Client: The target is a hydrolase from Gammaproteobacteria, possibly one domain of it. Its sequence is: MRYRLIAFDLDGTLLNRNKQILPESLTAIRQMQDMGCRIMLVTGRSHREAYAYYQTLALTEPMICCNGSYIYQPAQQQILHPLPLTHLQTEKNTGAGISA
The starting minibinder is: GSSQARDVRRYRRIEELLAQTGEPVLKFFRRNKKGEYRGLVFDPDDPNKALKATFDVKSGKLSVAEDDPFDIDSVPPALAAEDQ

Predicted structure:
């Protein structure tokens, strides 16, 4: 299969309005794992808020937390902070970026 | 330099992080009332174009619209609506 890495949002995607995992979401993730896909969470929640969901979904990839503010690696219990959100993220046309 | 300019840059950070994987990523960010998961394919070799993706749990079918590229300025707001 051409697409092997799948990312899911939690709220509004995998969870119902009561913040419970939809049975369909568990089925969907299992179906994709059976096809050989690796599944990541991408969430506005912190790793502390998301971890119980991560465990229930039986995931093994890192999580993107707080809308990209950091990456959490649960197996290493390690937080990685990507580039700062200030001026260094404007490498496109308007910002001229540092990499320009 | 106002805080508004900084806020506009923030919404693209997740796509940039996914591009660092070095491979195409399907990101599902919505589930509609029909039970379909909807998302975008982000290709690190073409980061300004994203294809629409749908996964239907009932059929087990993953669909990618290769002839429907996504412009970053055309985020589909209807897919962001809350479902019951």

Consultant: Everything here is computed, not measured: the structures are predicted, and each effect is scored from the modelled interface.

Client: The first round combines F29T, Y37L and V57P. On the starting template, strand residue F29 lies against the target's D9, Y37 covers F8, T13 and A28 and hydrogen-bonds to S25, and loop residue V57 covers E24, T27 and A28. What happens?

Consultant: The trio is predicted to impair binding, so the template stays. T29 keeps its backbone hydrogen bond to T13 but leaves D9. L37 still reaches F8 and T13 but loses S25, probably because leucine has no hydroxyl to bond with. P57 loses V57's backbone bond to Q31. The pose also shifts, so the blame can't be divided.

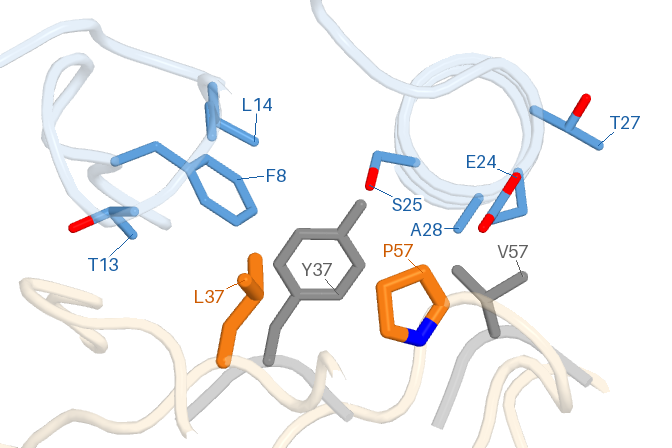
Y37L and V57P near target residues F8, T13, E24, S25 and A28, with the old side chains gray, the new ones orange and the target blue. Throughout, dashed lines are the polar contacts of just the one model drawn; the discussion ignores those that don't recur across predictions.

Client: What about Y37H with N48V? Y37 has the contacts just described, while N48, in a loop, has no lasting contact.

Consultant: This pair is much less likely to bind, by the model, and is dropped. The predicted placement is too uncertain for its contacts to be read. Since N48 was idle, suspicion falls on Y37H: histidine is smaller and more polar than tyrosine, which may suit this site less well.

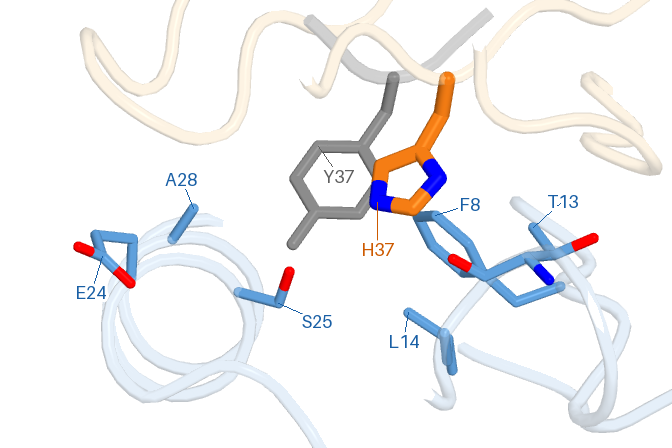
Y37H near target residues F8, T13, S25 and A28.

Client: Next come R13T, T21Y and D83E. On the first helix, T21 touches the target's L5; R13 and D83 make no lasting contact.

Consultant: The combination comes out behind in the prediction, leaving the template unchanged. Y21 actually gains contacts, reaching R38 and M40 as well as L5, and T13 only grazes G68. Elsewhere the pose shifts, and R31 gives up its salt bridge with E24. The contacts don't settle which change matters.

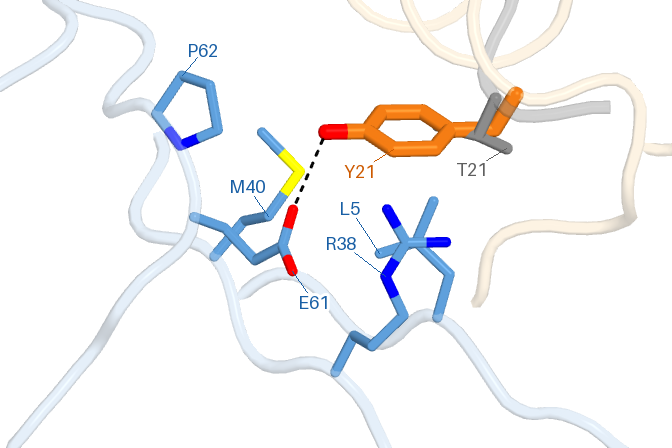
T21Y near target residues L5, R38 and M40.

Client: Now T21F with F29S. T21 again starts on L5, and F29 on D9, with a backbone bond to T13.

Consultant: Together they are expected to enhance affinity, and both enter the template. F21 covers L5 and M40, and a large nonpolar ring plausibly suits those nonpolar neighbours. S29 keeps the backbone bond to T13 without touching D9. R31 loses its salt bridge with E24 here too, so that loss alone can't explain the previous round. The two mutations are not separated.

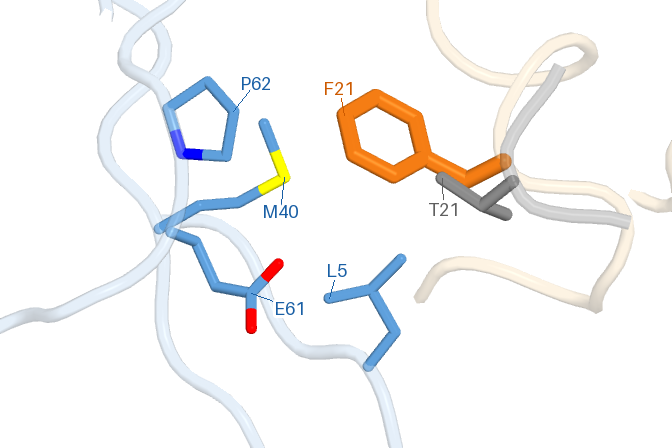
T21F near target residues L5 and M40.

Client: On that template, try L17R, K27W and F55Y. L17, on the helix, covers I64, G68 and P82; K27, on the first strand, touches A7 and V42; F55, on the third strand, touches A28 and M32.

Consultant: This set is predicted to be beneficial, and all three mutations are carried forward. R17 keeps L17's neighbours, adds I71, and bonds to the backbone of G68 and S69. W27 adds a hydrogen bond to D9, and Y55 one to Q31. A likely reason is that each residue keeps its packing while gaining a polar contact, but their shares are unknown.

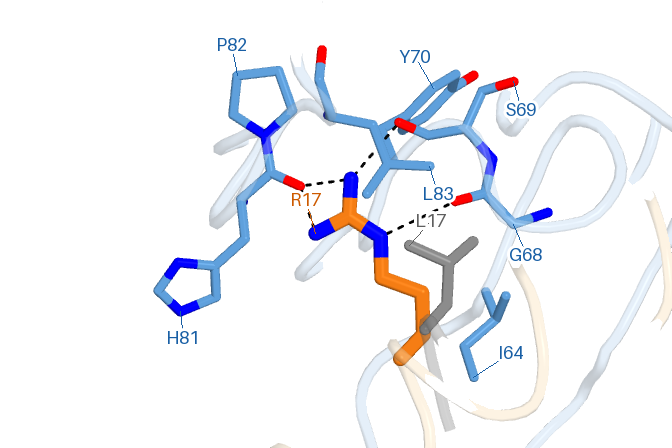
L17R near target residues I64, G68, S69 and P82.

Client: Does V8R with K61R do anything? One is on the helix, the other on the fourth strand, and neither has a lasting contact with the target.

Consultant: The pair is predicted to be neutral, and the template stands. Neither arginine finds a lasting partner on the target, which fits positions lying outside the contact area.

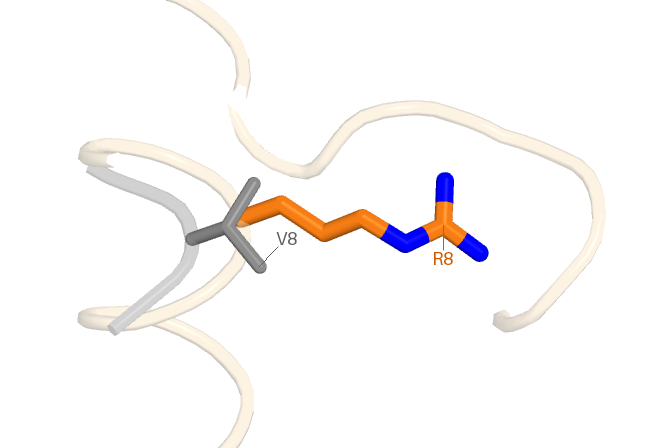
V8R, with the old binder laid onto the new pose and no target residue close enough to draw.

Client: Then R9I, V25Y and R31Q. R9 is idle and V25 rests on L5. R31 now touches T13, L22 and E24, with a salt bridge to E24 and a backbone-to-backbone bond with G12.

Consultant: The model expects this trio to reduce affinity, so it is not adopted. Y25 stays on L5 and I9 remains idle. Q31 keeps T13 and a hydrogen bond to E24, but it is uncharged and cannot form the salt bridge. Whether that or V25Y is responsible remains open.

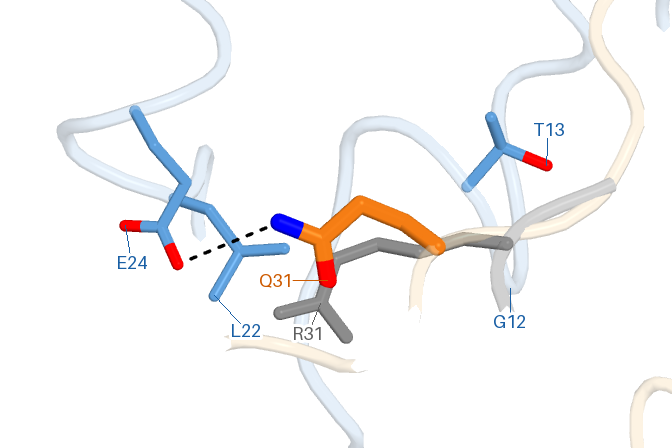
R31Q near target residues G12, T13, L22 and E24.

Client: How do R6D, W27V, R30Y and L79W fare? W27 touches A7, D9 and V42, and R30's backbone bonds to T13. R6 and L79 are idle.

Consultant: Binding is predicted to be essentially unchanged, and the template is retained. V27 keeps only A7, losing D9 and V42. Y30 keeps the backbone bond, as expected of a contact that doesn't use the side chain. W27's additional contacts may therefore be dispensable, unless another mutation compensates.

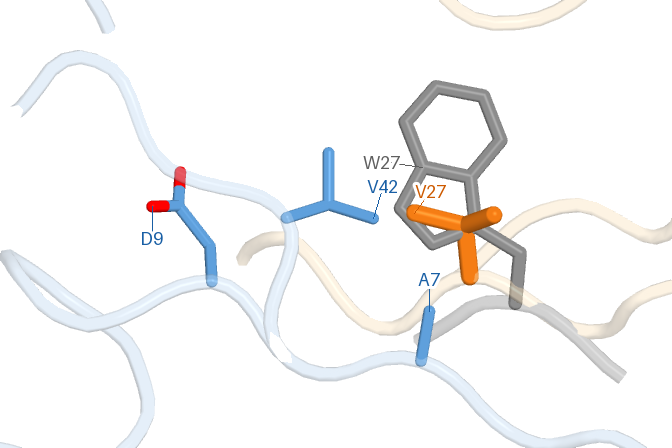
W27V near target residues A7, D9 and V42.

Client: And R10K, P24F and Y55H? R10, on the helix, has a salt bridge with D9 and a hydrogen bond to N67. P24 lightly touches Y3 and L5, and Y55 covers A28 and M32 and bonds to Q31.

Consultant: Predicted binding drops sharply, and the template is kept. K10 retains the salt bridge but not the hydrogen bond, F24 grazes only L5, and H55 keeps M32 alone. Histidine's smaller ring may cover this patch less well, though the round doesn't isolate it.

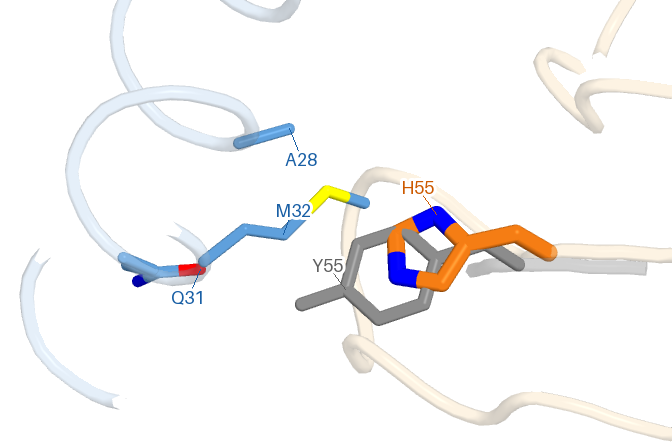
Y55H near target residues A28, Q31 and M32.

Client: Consider I14M, R17A, V25F and D73Y. I14 sits on V42 and N67, R17 spans I64, G68, I71 and P82, V25 is on L5, and D73 is idle.

Consultant: The four together are less likely to bind, by the model, and are set aside. M14 and F25 keep their neighbours, and Y73 finds none. A17 keeps only I64, making it the clearest loss. Alanine is probably too short to cover the rest, although the other mutations could contribute.

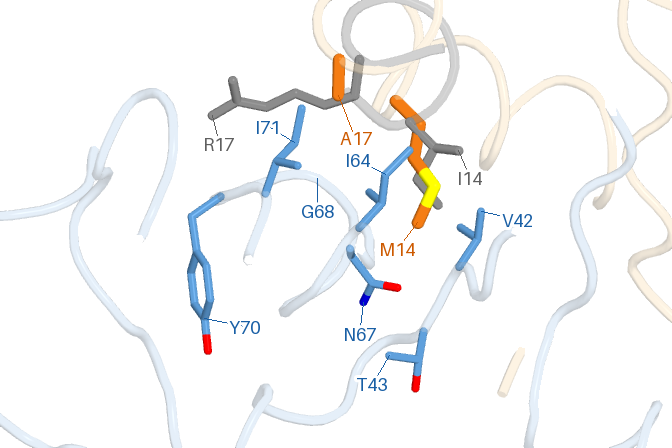
R17A and I14M near target residues V42, I64, N67, G68 and I71.

Client: What about I14M again, now with R31L and V57K? V57 touches T27 and A28 and has its backbone bond to Q31.

Consultant: The prediction hardly moves, so the template remains. M14 loses N67. L31 keeps T13 and the backbone bond to G12 but loses the salt bridge with E24. K57 gives up V57's contacts and forms its own salt bridge with E24, which may offset the charge pair lost at R31.

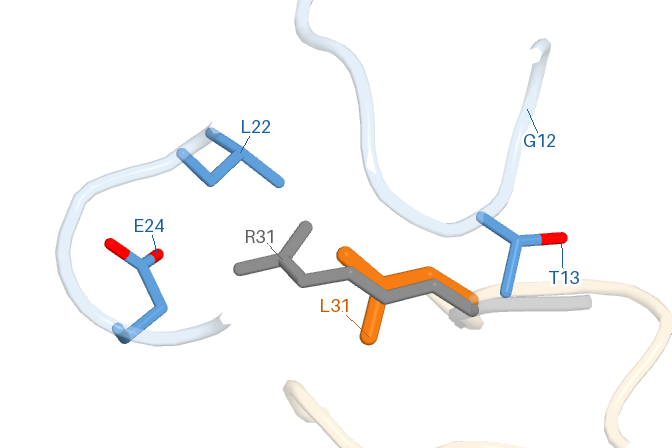
R31L near target residues G12, T13, L22 and E24.

Client: R17I comes next, with F70L and V75F. R17 has the packing and backbone bonds described earlier; F70 and V75 are loop residues without lasting contacts.

Consultant: The model sees no real difference, and the template holds. I17 still covers I64, G68, I71 and P82, but makes no hydrogen bonds. With the other two positions idle before and after, this suggests that nonpolar coverage can stand in for arginine's polar contacts here.

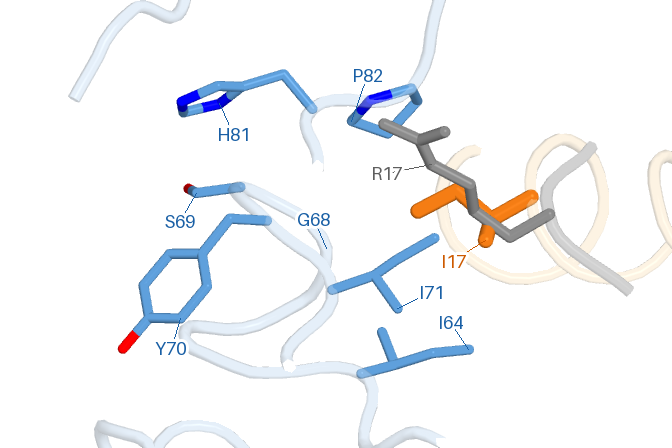
R17I near target residues I64, G68, S69, I71 and P82.

Client: Would I72M and P76W matter? Both positions are in a loop with no lasting contact.

Consultant: They are predicted to be neutral, and the template is unchanged. Even the large tryptophan finds no lasting place on the target, so size alone brings nothing this far from the interface.

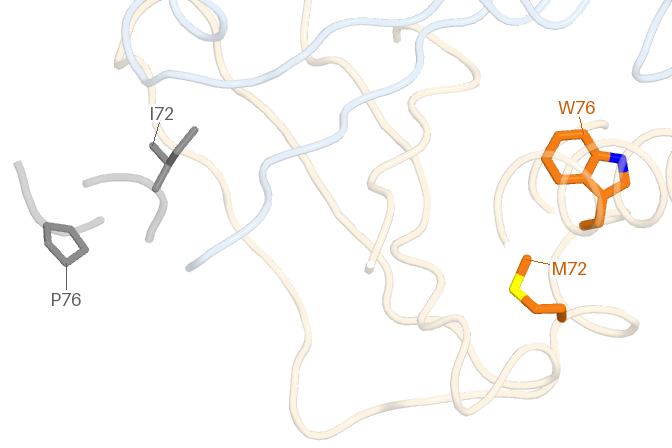
I72M and P76W, with the old binder laid onto the new pose and no target residue close enough to draw.

Client: Now R10D, F21L and F28W. R10 pairs with D9 and N67, F21 covers L5, M40 and P62, and F28, on the first strand, sits among I6, F8 and M32.

Consultant: This trio is predicted to be strongly deleterious, and none of it is kept. D10 places a negative charge near the negative D9, a likely source of repulsion, and R6 takes over the salt bridge. L21 loses P62, while W28 keeps F8 but loses I6 and M32. The damage can't be assigned to one mutation.

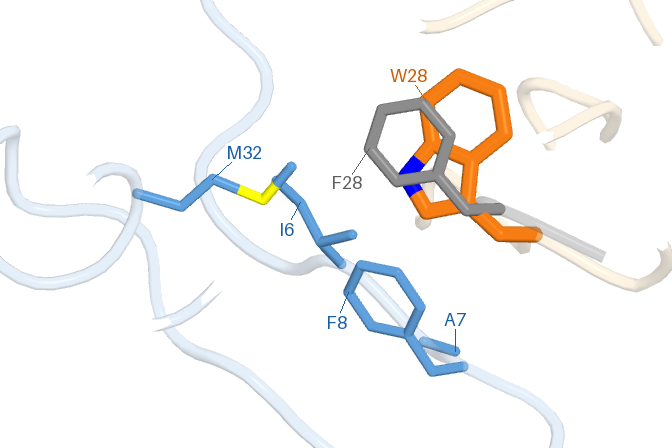
F28W near target residues I6, A7, F8 and M32.

Client: Can the design tolerate L18E, L26A, R31K and V41A? L18 touches M40 and I64, L26 touches I6 and has backbone bonds to L5 and A7, R31 pairs with E24, and V41 rests on Y3.

Consultant: Predicted affinity stays about level, so the template is not replaced. E18 loses its contacts. A26 keeps the backbone bonds, K31 the salt bridge and A41 its place on Y3. D43 also gains a salt bridge with R2. These retained and added contacts may balance the losses.

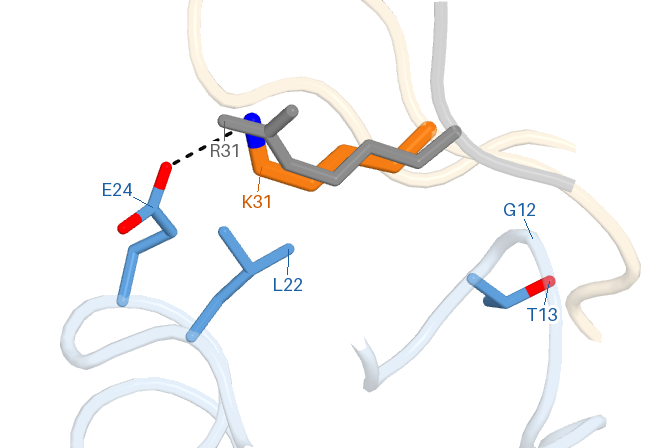
R31K near target residues G12, T13, L22 and E24.

Client: R10K returns, with R13Y and L26Y. R13 now bonds to the backbone of N67 and touches G68; R10 and L26 are as before.

Consultant: The set comes out behind in the prediction, and the template stays. Y26 gains a hydrogen bond and packing with R4, but K10 loses its salt bridge and hydrogen bond, and Y13 loses the bond to N67. Those lost polar contacts probably outweigh the gain, though the mutations are not separated.

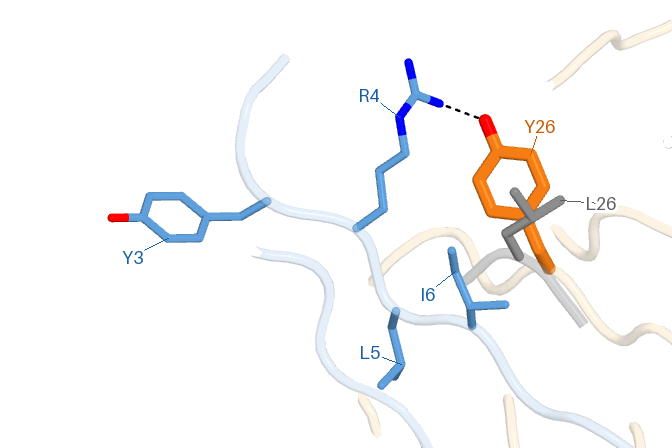
L26Y near target residues Y3, R4, L5 and I6.

Client: What do F21W, F28Y and V57A do to those same three contact sites?

Consultant: They are expected to reduce affinity severely, and all are rejected. W21 adds I64 and I71 to F21's neighbours, so contact count is a poor guide here. Y28 loses M32, and A57 only brushes E24 and A28, without the bond to Q31. Tyrosine's hydroxyl may be unwelcome among nonpolar residues, but the round can't confirm it.

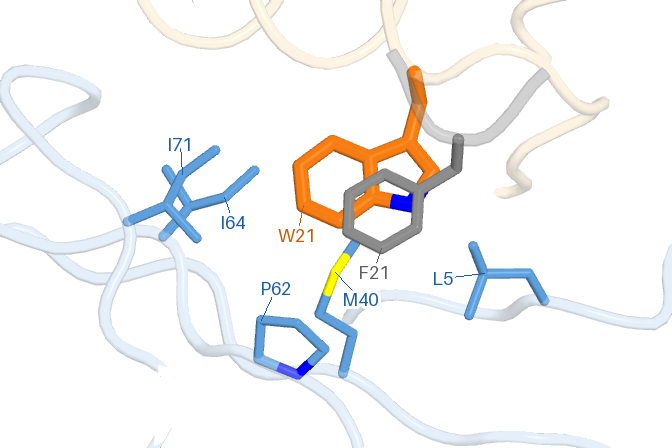
F21W near target residues L5, M40, P62, I64 and I71.

Client: Then L62N, F70N and E82D. L62, on the fourth strand, covers M1 and Y3; the other two are idle.

Consultant: Binding is predicted to be impaired, so the template is kept. N62 loses both neighbours, while N70 and D82 stay idle. That points to L62N: a polar side chain is probably a poor match for nonpolar M1 and aromatic Y3.

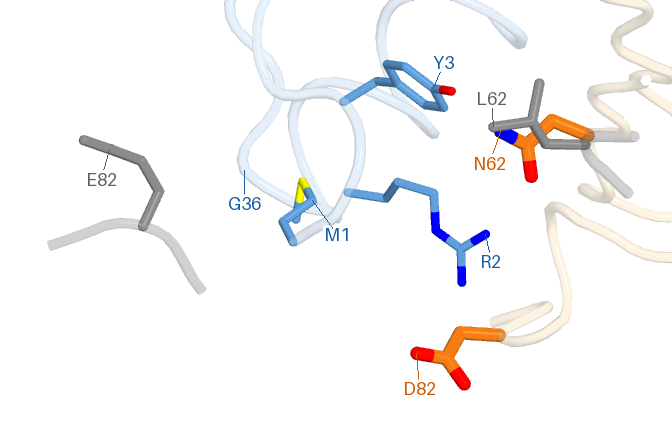
L62N and E82D near target residues M1 and Y3.

Client: How about S3A, I14V, A19R and V57P? S3 and A19, on the helix, are idle; I14 touches V42 and N67, and V57 touches T27 and A28, with its backbone bond to Q31.

Consultant: This group is predicted to improve binding, and all four mutations join the template. V14 keeps V42 but loses N67. P57 keeps A28 and the bond to Q31, unlike in the first round. A3 and R19 gain no lasting contact. The contacts don't explain the improvement.

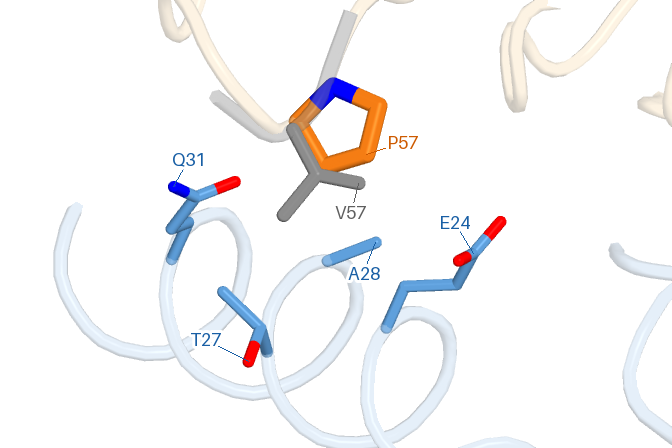
V57P near target residues E24, T27, A28 and Q31.

Client: Which design is best overall?

Consultant: The one from this round, predicted to bind far better than the start: GSAQARDVRRYRRVEERLRQFGEPVLWFSRRNKKGEYRGLVFDPDDPNKALKATYDPKSGKLSVAEDDPFDIDSVPPALAAEDQ

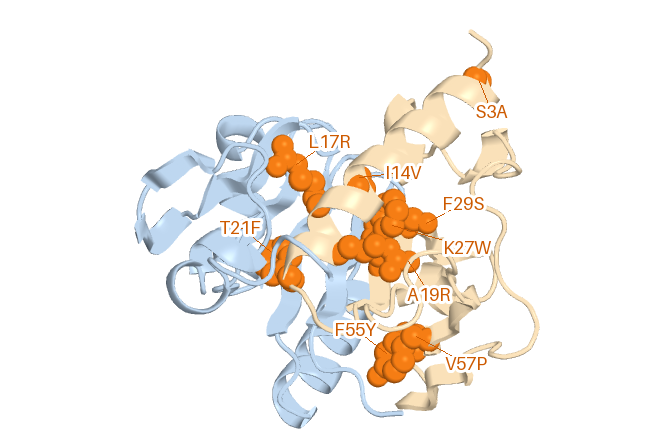
The whole final complex, with the target pale blue, the binder pale orange and the side chains that differ from the start as orange spheres.

Client: So what does this target want from a binder?

Consultant: The predictions favor a first strand whose backbone pairs with L5, A7 and D9, with F28 among I6, F8 and M32. Both rounds replacing F28 fare much worse, though never alone. Y37 should stay: leucine and histidine both come out behind, and the histidine round points most directly to this position. At 55, an aromatic ring over A28 and M32 looks suitable; tyrosine arrives in a favorable round, histidine in a poor one.

On the helix, position 21 favors phenylalanine over L5 and M40, with the caveat that every substitute is tested in company. Position 17 needs reach across I64, G68, I71 and P82; arginine and isoleucine both serve, while alanine appears too small. Position 10 favors arginine beside D9 and N67, and a negative charge there is best avoided. Position 62 wants a nonpolar side chain against M1 and Y3.

Some sites are more forgiving. Position 31 accepts lysine or leucine in neutral rounds, and W27 may be replaceable. Position 57 depends on its company, since proline appears in both a worse and a better round. Avoid polar replacements in nonpolar patches, and don't expect much from mutations at idle loop positions.